Antibody Fv variants against ribosomal protein uL23

The starting design is an antibody Fv modelled against large ribosomal subunit protein uL23 from Pseudomonadota. Its heavy chain lies across two helical stretches of the target, while its light chain meets the neighbouring loops.

Target sequence: MKQERLLQILLEPVVTEKSTYVAEAGNQAVFKVCRDATKSEIKAAVESLFSVRVLDVNVVNLKGKMKRHGRFYGRRNGSRKAYVRLSEDSRIELSVNP

Starting design: VH: EVQLVESGGGLVQPGGSLRLSCAASGFTLSTYYIHWVRQAPGKGLEWVAKILAYYGNTYYADSVKGRFTISADTSKNTAYLQMNSLRAEDTAVYYCSRSDIANPDYPLDYWGQGTLVTVSS VL: DIQMTQSPSSLSASVGDRVTITCRASQDINNYLAWYQQKPGKAPKLLIYSASTLQSGVPSRFSGSRSGTDFTLTISSLQPEDFATYYCQQGYRLRSATFGQGTKVEIK

Modelled complex:
């Protein structure tokens, strides 16, 4: 996988009550990823960018919400989340504040 | 042609500070991990620190945490190692090196020629 | 931490000899091991990565292999320019890139 693709995989970290729970309970991190990202690409990107080893990746595709614009309906773009389980010696610090 | 050129080494007293520079050419520094690796006289190689400037991730060996800071200036294609609270055991040749983020085991494929830091009272 | 134990710490050999250097990891590191050559007063040079893949420009007399946590660097026919110190490095624990202590190859 080329550097350019690897840098495009992870869009943003997901920090919610659910993602905080999985981080504490199972040493996991959650990311919003590009829609065409494969599990192997996500694993490589997380391992490279955070210098960790990834044990497992689970992905979820989320439908976009229907939006009304006057008399018309349109669907927002969907999103793709990755639940990434890290080796026991690895942690990724995720924060909404820098 | 990929090149890394270290500078900023010298003689410094214990407790002193020194900043090393690693000027990169032939590649965009920010999309590679830039490493510092040191070698005490007559000794083996010791990894010190690395940075991925694209995201700002930094990592340090336990022996230097809290005393050394790695940074980068992407507009100058240059990485830095700020060394504070220097000790005699920090005396070494300091090498700058890189690893490609696309390679899963991140070997250090290019090295500079090193700069000598001597910490002596 | 992952400890890398090289053996021997030094060896003497003649031009043309087959030389074998061993590196043992304290735990499983997959094939994530690199070999470096360092001549006096010079920076290290990458020879092999991923246990057995030759870096571009490295002569084919160098080869690497893996058996479990034991890794081997072999020089099939030692040349005068091969007298140097060789280091292994694990690439599995990326936040603590551990090197072996080195093996010095000297002229007999």
């Amino acid at each position: 996988m080329k550097q350019e693709r690897l840098l495009q995989i992870l869009l943003e970290p997901v920090v919610t009550e659910k993602s905080t729970y999985v981080a504490e309970a199972g040493n996991q991190a959650v990311f919003k990823v590009c829609r065409d990202a494969t599990k192997s690409e996500i694993k490589a990107a997380v391992e490279s960018l955070f210098s960790v080893r990834v044990l497992d990746v689970n992905v979820v595709n989320l439908k976009g919400k229907m939006k009304r614009h006057g008399r018309f309906y349109g669907r927002r773009n969907g999103s793709r989340k990755a639940y990434v389980r890290l080796s026991e010696d690895s942690r990724i610090e995720l924060s909404v504040n820098p | 042609e990929v090149q890394l050129v270290e500078s900023g080494g010298g003689l410094v007293q214990p407790g002193g500070s020194l900043r090393l520079s690693c000027a990169a050419s032939g590649f965009t520094l920010s999309t590679y991990y830039i490493h510092w690796v040191r070698q005490a006289p007559g000794k083996g190689l010791e990894w010190v620190a690395k940075i991925l400037a694209y995201y700002g991730n930094t990592y340090y060996a336990d022996s230097v945490k809290g005393r050394f800071t790695i940074s980068a200036d992407t507009s100058k294609n240059t990485a830095y190692l700020q060394m504070n609270s220097l000790r005699a055991e920090d005396t070494a040749v300091y090498y700058c090196s890189r690893s490609d983020i696309a390679n899963p085991d991140y070997p250090l494929d290019y090295w500079g020629q090193g700069t000598l830091v001597t910490v002596s009272s | 931490d992952i400890q890398m134990t090289q053996s021997p710490s030094s060896l003497s050999a003649s031009v043309g000899d087959r030389v074998t250097i061993t590196c043992r990891a304290s735990q499983d590191i997959n094939n994530y091991l690199a070999w470096y050559q360092q001549k006096p007063g010079k920076a290290p040079k990458l020879l092999i990565y991923s246990a057995s893949t030759l870096q571009s420009g490295v002569p084919s007399r160098f080869s690497g292999s893996r058996s479990g946590t034991d890794f081997t660097l072999t020089i099939s026919s030692l040349q005068p320019e091969d007298f140097a110190t060789y280091y292994c490095q694990q690439g599995y624990r990326l936040r603590s890139a551990t090197f072996g202590q080195g093996t010095k190859v000297e002229i007999k």

Residues are numbered sequentially along each chain, not by an antibody scheme. Heavy-chain T31, Y32, Y54, D100 and I101 gather around Q3, L6 and L7 of the target's first helix. Heavy-chain Y33, K50, N57, Y59 and I101 hydrogen-bond along target S48 to S51, where another helix runs into a loop. Light-chain Y32, G91 and Y92 surround target R53, and light-chain R93 pairs with target D89.

All structures here are computed, and each effect reflects how a structure prediction rates the interface, not a measurement. Each variant is compared with the parent sequence, the best design up to that point.

1. Light-chain Y92H with L94N underperforms in silico. In the parent, Y92 lies against target R53 and hydrogen-bonds to it through the backbone, while L94 has no consistent contact. The variant cannot be placed reliably. Histidine may offer the arginine a poorer surface than tyrosine does, but the two mutations cannot be separated.

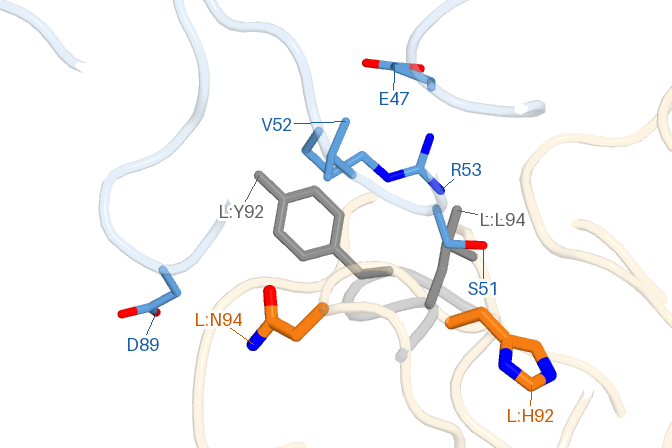
Light-chain Y92H and L94N, overlaid on the parent's pose near target S51, R53 and D89, with old side chains gray, new ones orange and target residues blue. Each close-up shows one of several predicted models, with close polar atoms joined by dashes; the text follows the consensus of the predictions, so the two can differ.

2. Heavy-chain T31Y with light-chain Y92L ranks lower. T31 hydrogen-bonds to target Q3 through both backbone and side chain and rests against L7, a close fit that tyrosine may be too large to keep. Y92L takes an aromatic face away from target R53. With no dependable pose for the variant, both explanations are tentative.

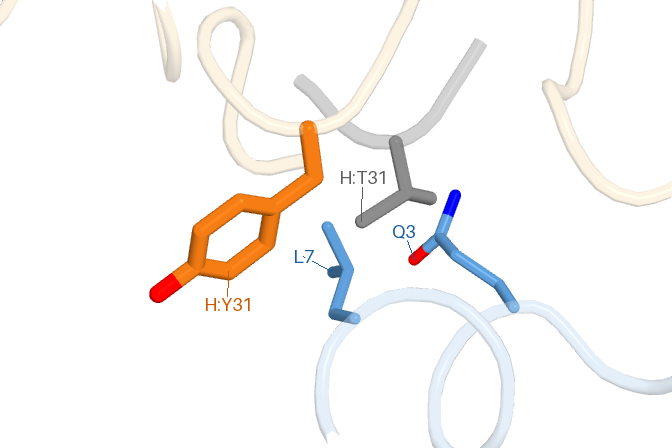
Heavy-chain T31Y beside target Q3 and L7.

3. Heavy-chain Y106W with light-chain L94I is predicted to impair binding severely. Y106 only grazes target E47, S48 and R53, L94 has no regular partner, and the variant's placement is uncertain. Tryptophan could crowd the interface, though the old contacts do not account for so large a drop.

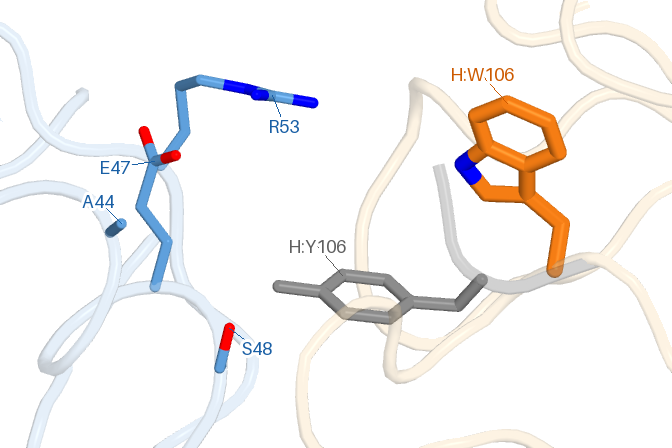
Heavy-chain Y106W near target A44, E47, S48 and R53.

4. Heavy-chain A102K with light-chain R93K comes out behind in the prediction. Lysine at 102 reaches target K2 and Q3, where alanine only brushed the first few residues, and lysine at 93 keeps the salt bridge to target D89. A positive charge beside target K2 may be unfavorable, but no lost contact explains the result.

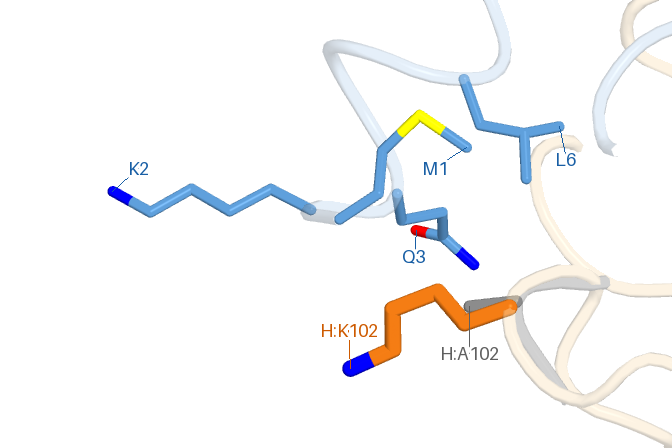
Heavy-chain A102K beside target M1, K2, Q3 and L6.

5. Heavy-chain Y55K with light-chain R93N outperforms the parent in silico and replaces it. Y55 lay against target L49, whereas K55 covers both L49 and F50, plausibly with the hydrocarbon part of its flexible side chain. N93 gives up the salt bridge to target D89, so that pairing appears dispensable. Heavy-chain A102 settles against target Q3, while heavy-chain Y33 and L52 lose contacts with L49, and I101 with L6. Neither mutation can be credited alone.

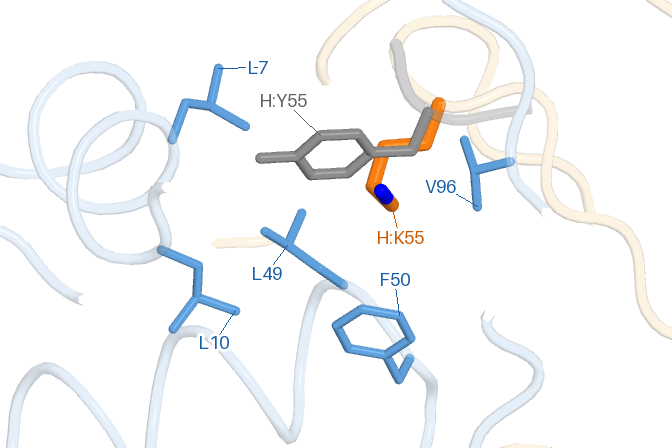
Heavy-chain Y55K among target L7, L10, L49 and F50.

6. Heavy-chain Y32T with D100Q ranks far lower. Both original residues hold target Q3, Y32 by packing and D100 by a hydrogen bond. T32 falls out of contact, Q100 hardly reaches Q3, and heavy-chain T31 loses its backbone bond to it. Regained packing on target L6 and L49 does not compensate, which suggests that the pocket around Q3 is an anchor.

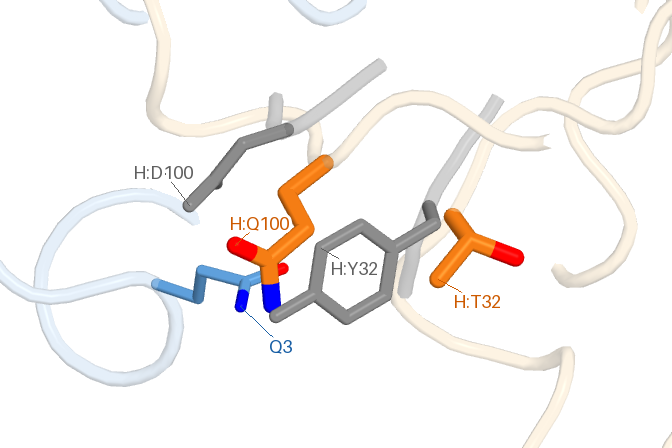
Heavy-chain D100Q and Y32T around target Q3.

7. Heavy-chain Y32G with light-chain Y32D falls far behind in the prediction. The heavy-chain tyrosine rests on target Q3 and the light-chain one on R53, so the variant strips a ring from each end of the site, and no reliable pose emerges. Aspartate could in principle pair with R53, but nothing here shows charge replacing the lost packing.

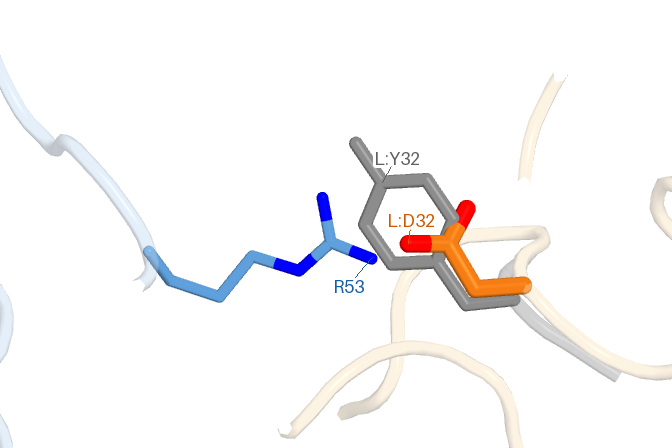
Light-chain Y32D, overlaid on the parent's pose beside target R53.

8. Heavy-chain K50H with Y59F is predicted to impair binding. H50 still hydrogen-bonds to target S51, and F59 still lies against it, but without the hydroxyl the bond to the backbone of target F50 is gone. Some packing on target Q3 and R53 also disappears. The missing hydroxyl is a plausible cause, although K50H may contribute.

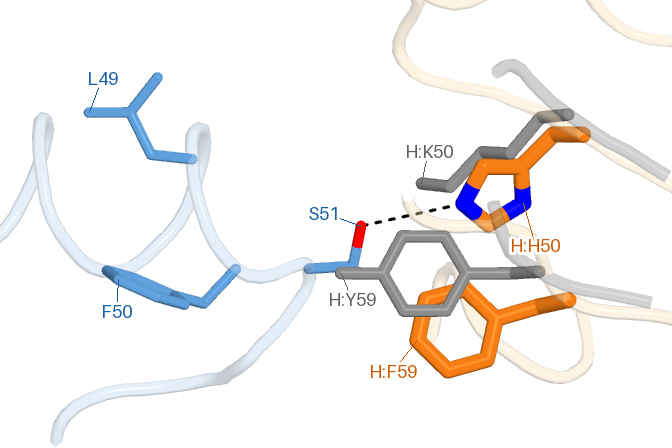
Heavy-chain Y59F and K50H beside target L49, F50 and S51.

9. Heavy-chain Y33F, on its own, ranks lower. Y33 hydrogen-bonds to target S51 and the backbone of S48, while F33 merely rests against S48. Heavy-chain I101 loses its backbone bond to S48 too, and added packing on target Q3 and L49 does not make up the difference. Only a hydroxyl has been removed, so this is clear evidence that the model favors a polar contact here.

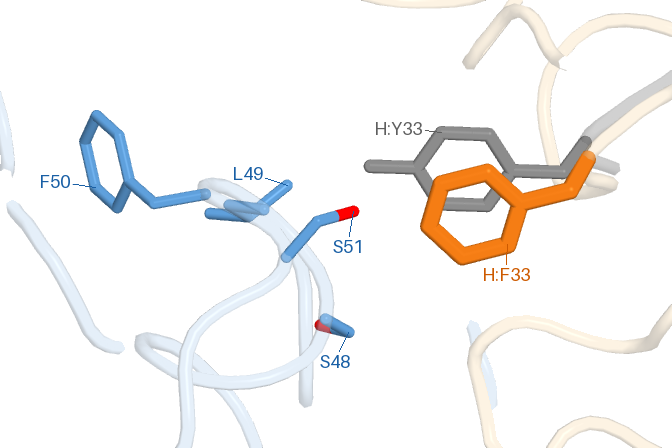
Heavy-chain Y33F against target S48, L49, F50 and S51.

10. Light-chain G91P with L94P ranks level with the parent and is not kept. P91 preserves the backbone bond to target R53, as expected if it uses the carbonyl, which proline retains. L94, which in this parent touches target S51 and R53, gives way to a proline touching S51 and V52. The loop seems to accept the added rigidity without benefit.

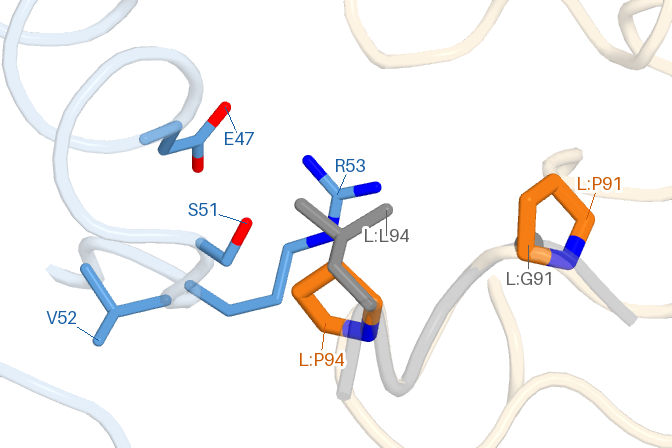
Light-chain L94P and G91P near target S51, V52 and R53.

11. Heavy-chain Y33W with N57P underperforms in silico. W33 keeps a hydrogen bond to the backbone of target S48 but not the one to S51. P57 has no side-chain donor and loses the bond N57 made to the backbone of target L49. As with Y33F, a thinner polar network at this helix end is the likely cost.

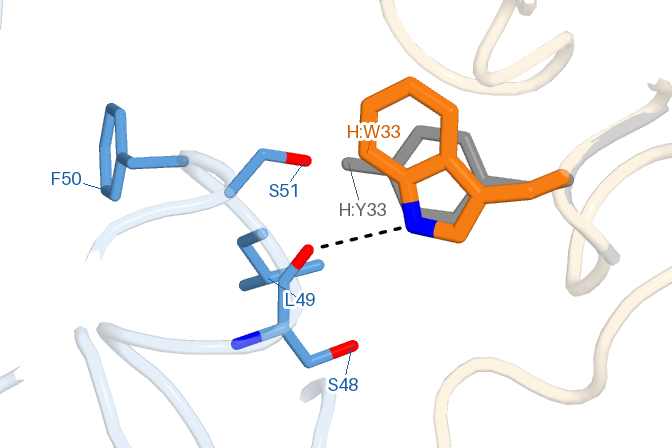
Heavy-chain Y33W against target S48, L49, F50 and S51.

12. Heavy-chain L52D with light-chain G91H ranks far below the parent. L52 sits at the fringe of target L49, and G91 bonds to target R53 through its backbone. The variant has no trustworthy pose. Aspartate may suit the hydrophobic neighbourhood of L49 poorly, or histidine may be too bulky where proline fitted.

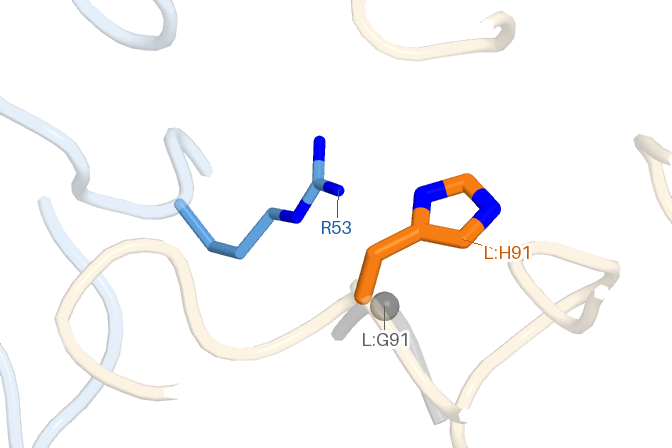
Light-chain G91H, overlaid on the parent's pose beside target R53.

13. Light-chain A97L is predicted to improve binding and joins the parent sequence. Neither alanine nor leucine makes a lasting contact with the target, so contacts do not explain the gain. Leucine might support the CDR-L3 loop or the packing between the antibody chains.

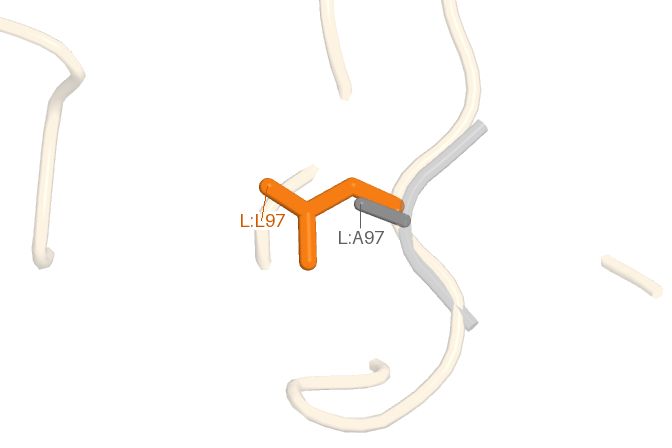
Light-chain A97L, with no target residue close enough to draw.

14. Light-chain S96L leaves the prediction essentially unchanged and is set aside. This position also makes no regular target contact before or after. Whatever leucine contributes at 97 does not extend to its neighbour.

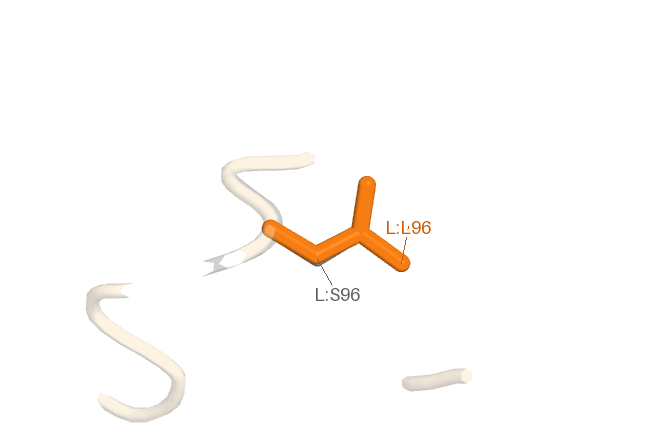
Light-chain S96L, with no target residue within drawing range.

15. Heavy-chain A53P with Y106L comes out ahead in the prediction, and both are carried forward. Position 53 stays off the target. In the parent, Y106 lies against target S48 and bonds to its backbone, whereas L106 only skims S48 and S51. In exchange, heavy-chain P104 meets target A44 and makes a backbone bond to R53, and heavy-chain Y33 recovers its bond to the L49 backbone. A smaller residue at 106 may let CDR-H3 seat better, consistent with the tryptophan result, or proline may steady CDR-H2.

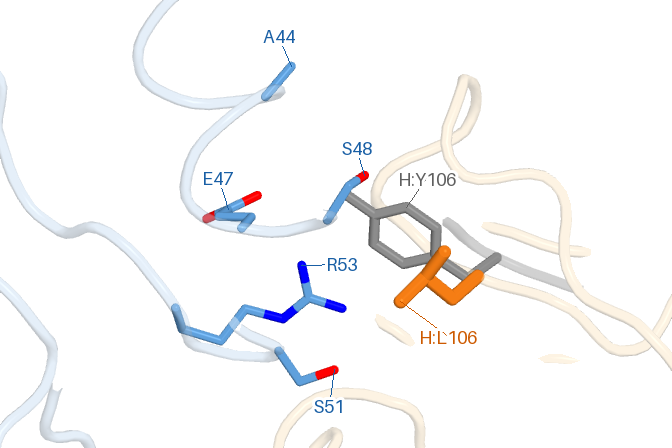
Heavy-chain Y106L near target A44, E47, S48, S51 and R53.

16. Heavy-chain L106K neither gains nor loses rank, so leucine stays. K106 drops even the light touch on target S48 and S51. Heavy-chain D105 forms a salt bridge with target R53 but comes close to the like-charged E47, while heavy-chain Y33 and light-chain Y92 lose their bonds to target L49 and R53, respectively. These changes may cancel out.

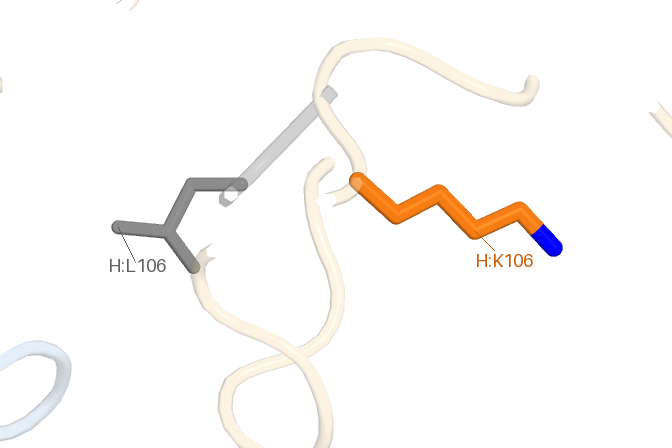
Heavy-chain L106K, with the parent laid onto the variant's pose and no target residue near enough to draw.

17. Heavy-chain Y32P with light-chain R95N underperforms by a wide margin in silico. P32 leaves target Q3, and heavy-chain T31 and D100 lose hydrogen bonds to that residue. In the parent, R95 bonds to the backbone of target F50, S51 and R91, while the shorter asparagine scarcely reaches S51. Either loss could be costly, and every variant replacing heavy-chain Y32 ranks far lower, though always with a second mutation.

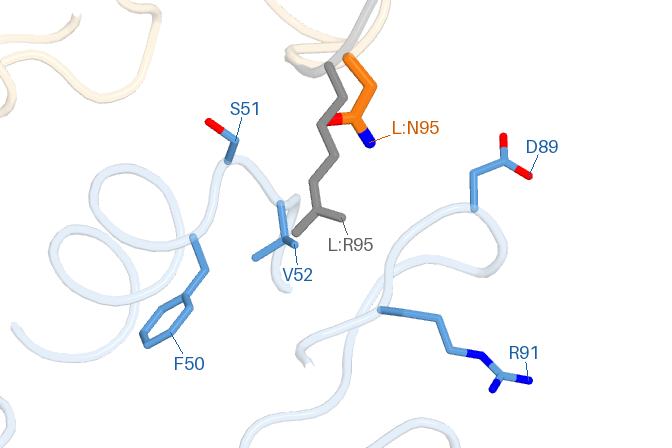
Light-chain R95N near target F50, S51, V52 and R91.

18. Heavy-chain Y54V with light-chain G91D ties with the parent in the prediction and is not adopted. Valine gives up most of the tyrosine's contact with target L7. D91 keeps the backbone bond to target R53 and adds a salt bridge, as does heavy-chain D105, which again approaches E47. Light-chain Y92 loses its bond to R53, and heavy-chain Y33 and K55 lose contacts with target L49 and F50. The new charge pairs may simply offset these losses.

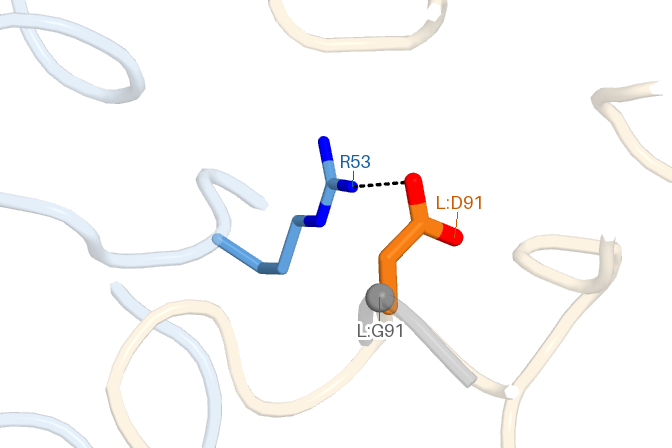
Light-chain G91D beside target R53.

The best design is the one reached in variant 15, carrying heavy-chain A53P, Y55K and Y106L with light-chain R93N and A97L. It ranks far above the starting design, and its interface is predicted with confidence.

Final design: VH: EVQLVESGGGLVQPGGSLRLSCAASGFTLSTYYIHWVRQAPGKGLEWVAKILPYKGNTYYADSVKGRFTISADTSKNTAYLQMNSLRAEDTAVYYCSRSDIANPDLPLDYWGQGTLVTVSS VL: DIQMTQSPSSLSASVGDRVTITCRASQDINNYLAWYQQKPGKAPKLLIYSASTLQSGVPSRFSGSRSGTDFTLTISSLQPEDFATYYCQQGYNLRSLTFGQGTKVEIK

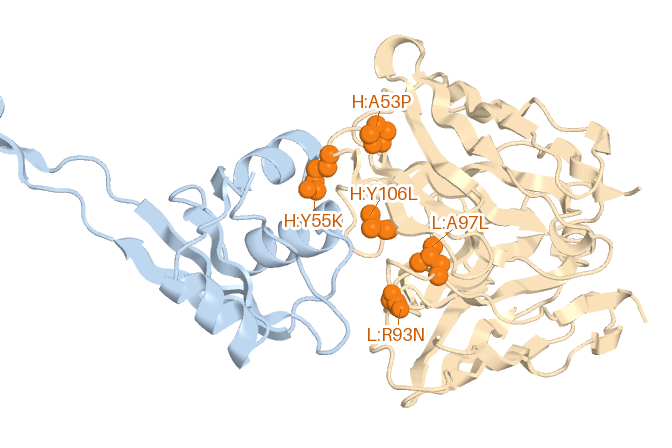
The whole final complex, with the target pale blue, the binder pale orange and side chains that differ from the start as orange spheres.

The predictions favor a binder that holds three parts of uL23. Target Q3 is best enclosed by an aromatic ring at heavy-chain 32 and short hydrogen-bonding side chains at heavy-chain 31 and 100, with heavy-chain I101 covering target L6 and L7. Target S48 to S51 calls for polar partners, most clearly the hydroxyl of heavy-chain Y33, supported by heavy-chain K50, N57 and Y59 and the long reach of light-chain R95, while heavy-chain K55 lies over L49 and F50. Target R53 is best flanked by tyrosines at light-chain 32 and 92, with backbone bonds from light-chain 91 and 92 and heavy-chain P104. Behind the interface, leucine is preferred to alanine at light-chain 97.

The models disfavor variants that remove those rings or hydroxyls, or that put bulky rings at heavy-chain 31 or 106 or light-chain 91, though most of this evidence comes from paired mutations. Salt bridges appear secondary: the one to target D89 can go, and variants that add them at R53 show no net predicted gain.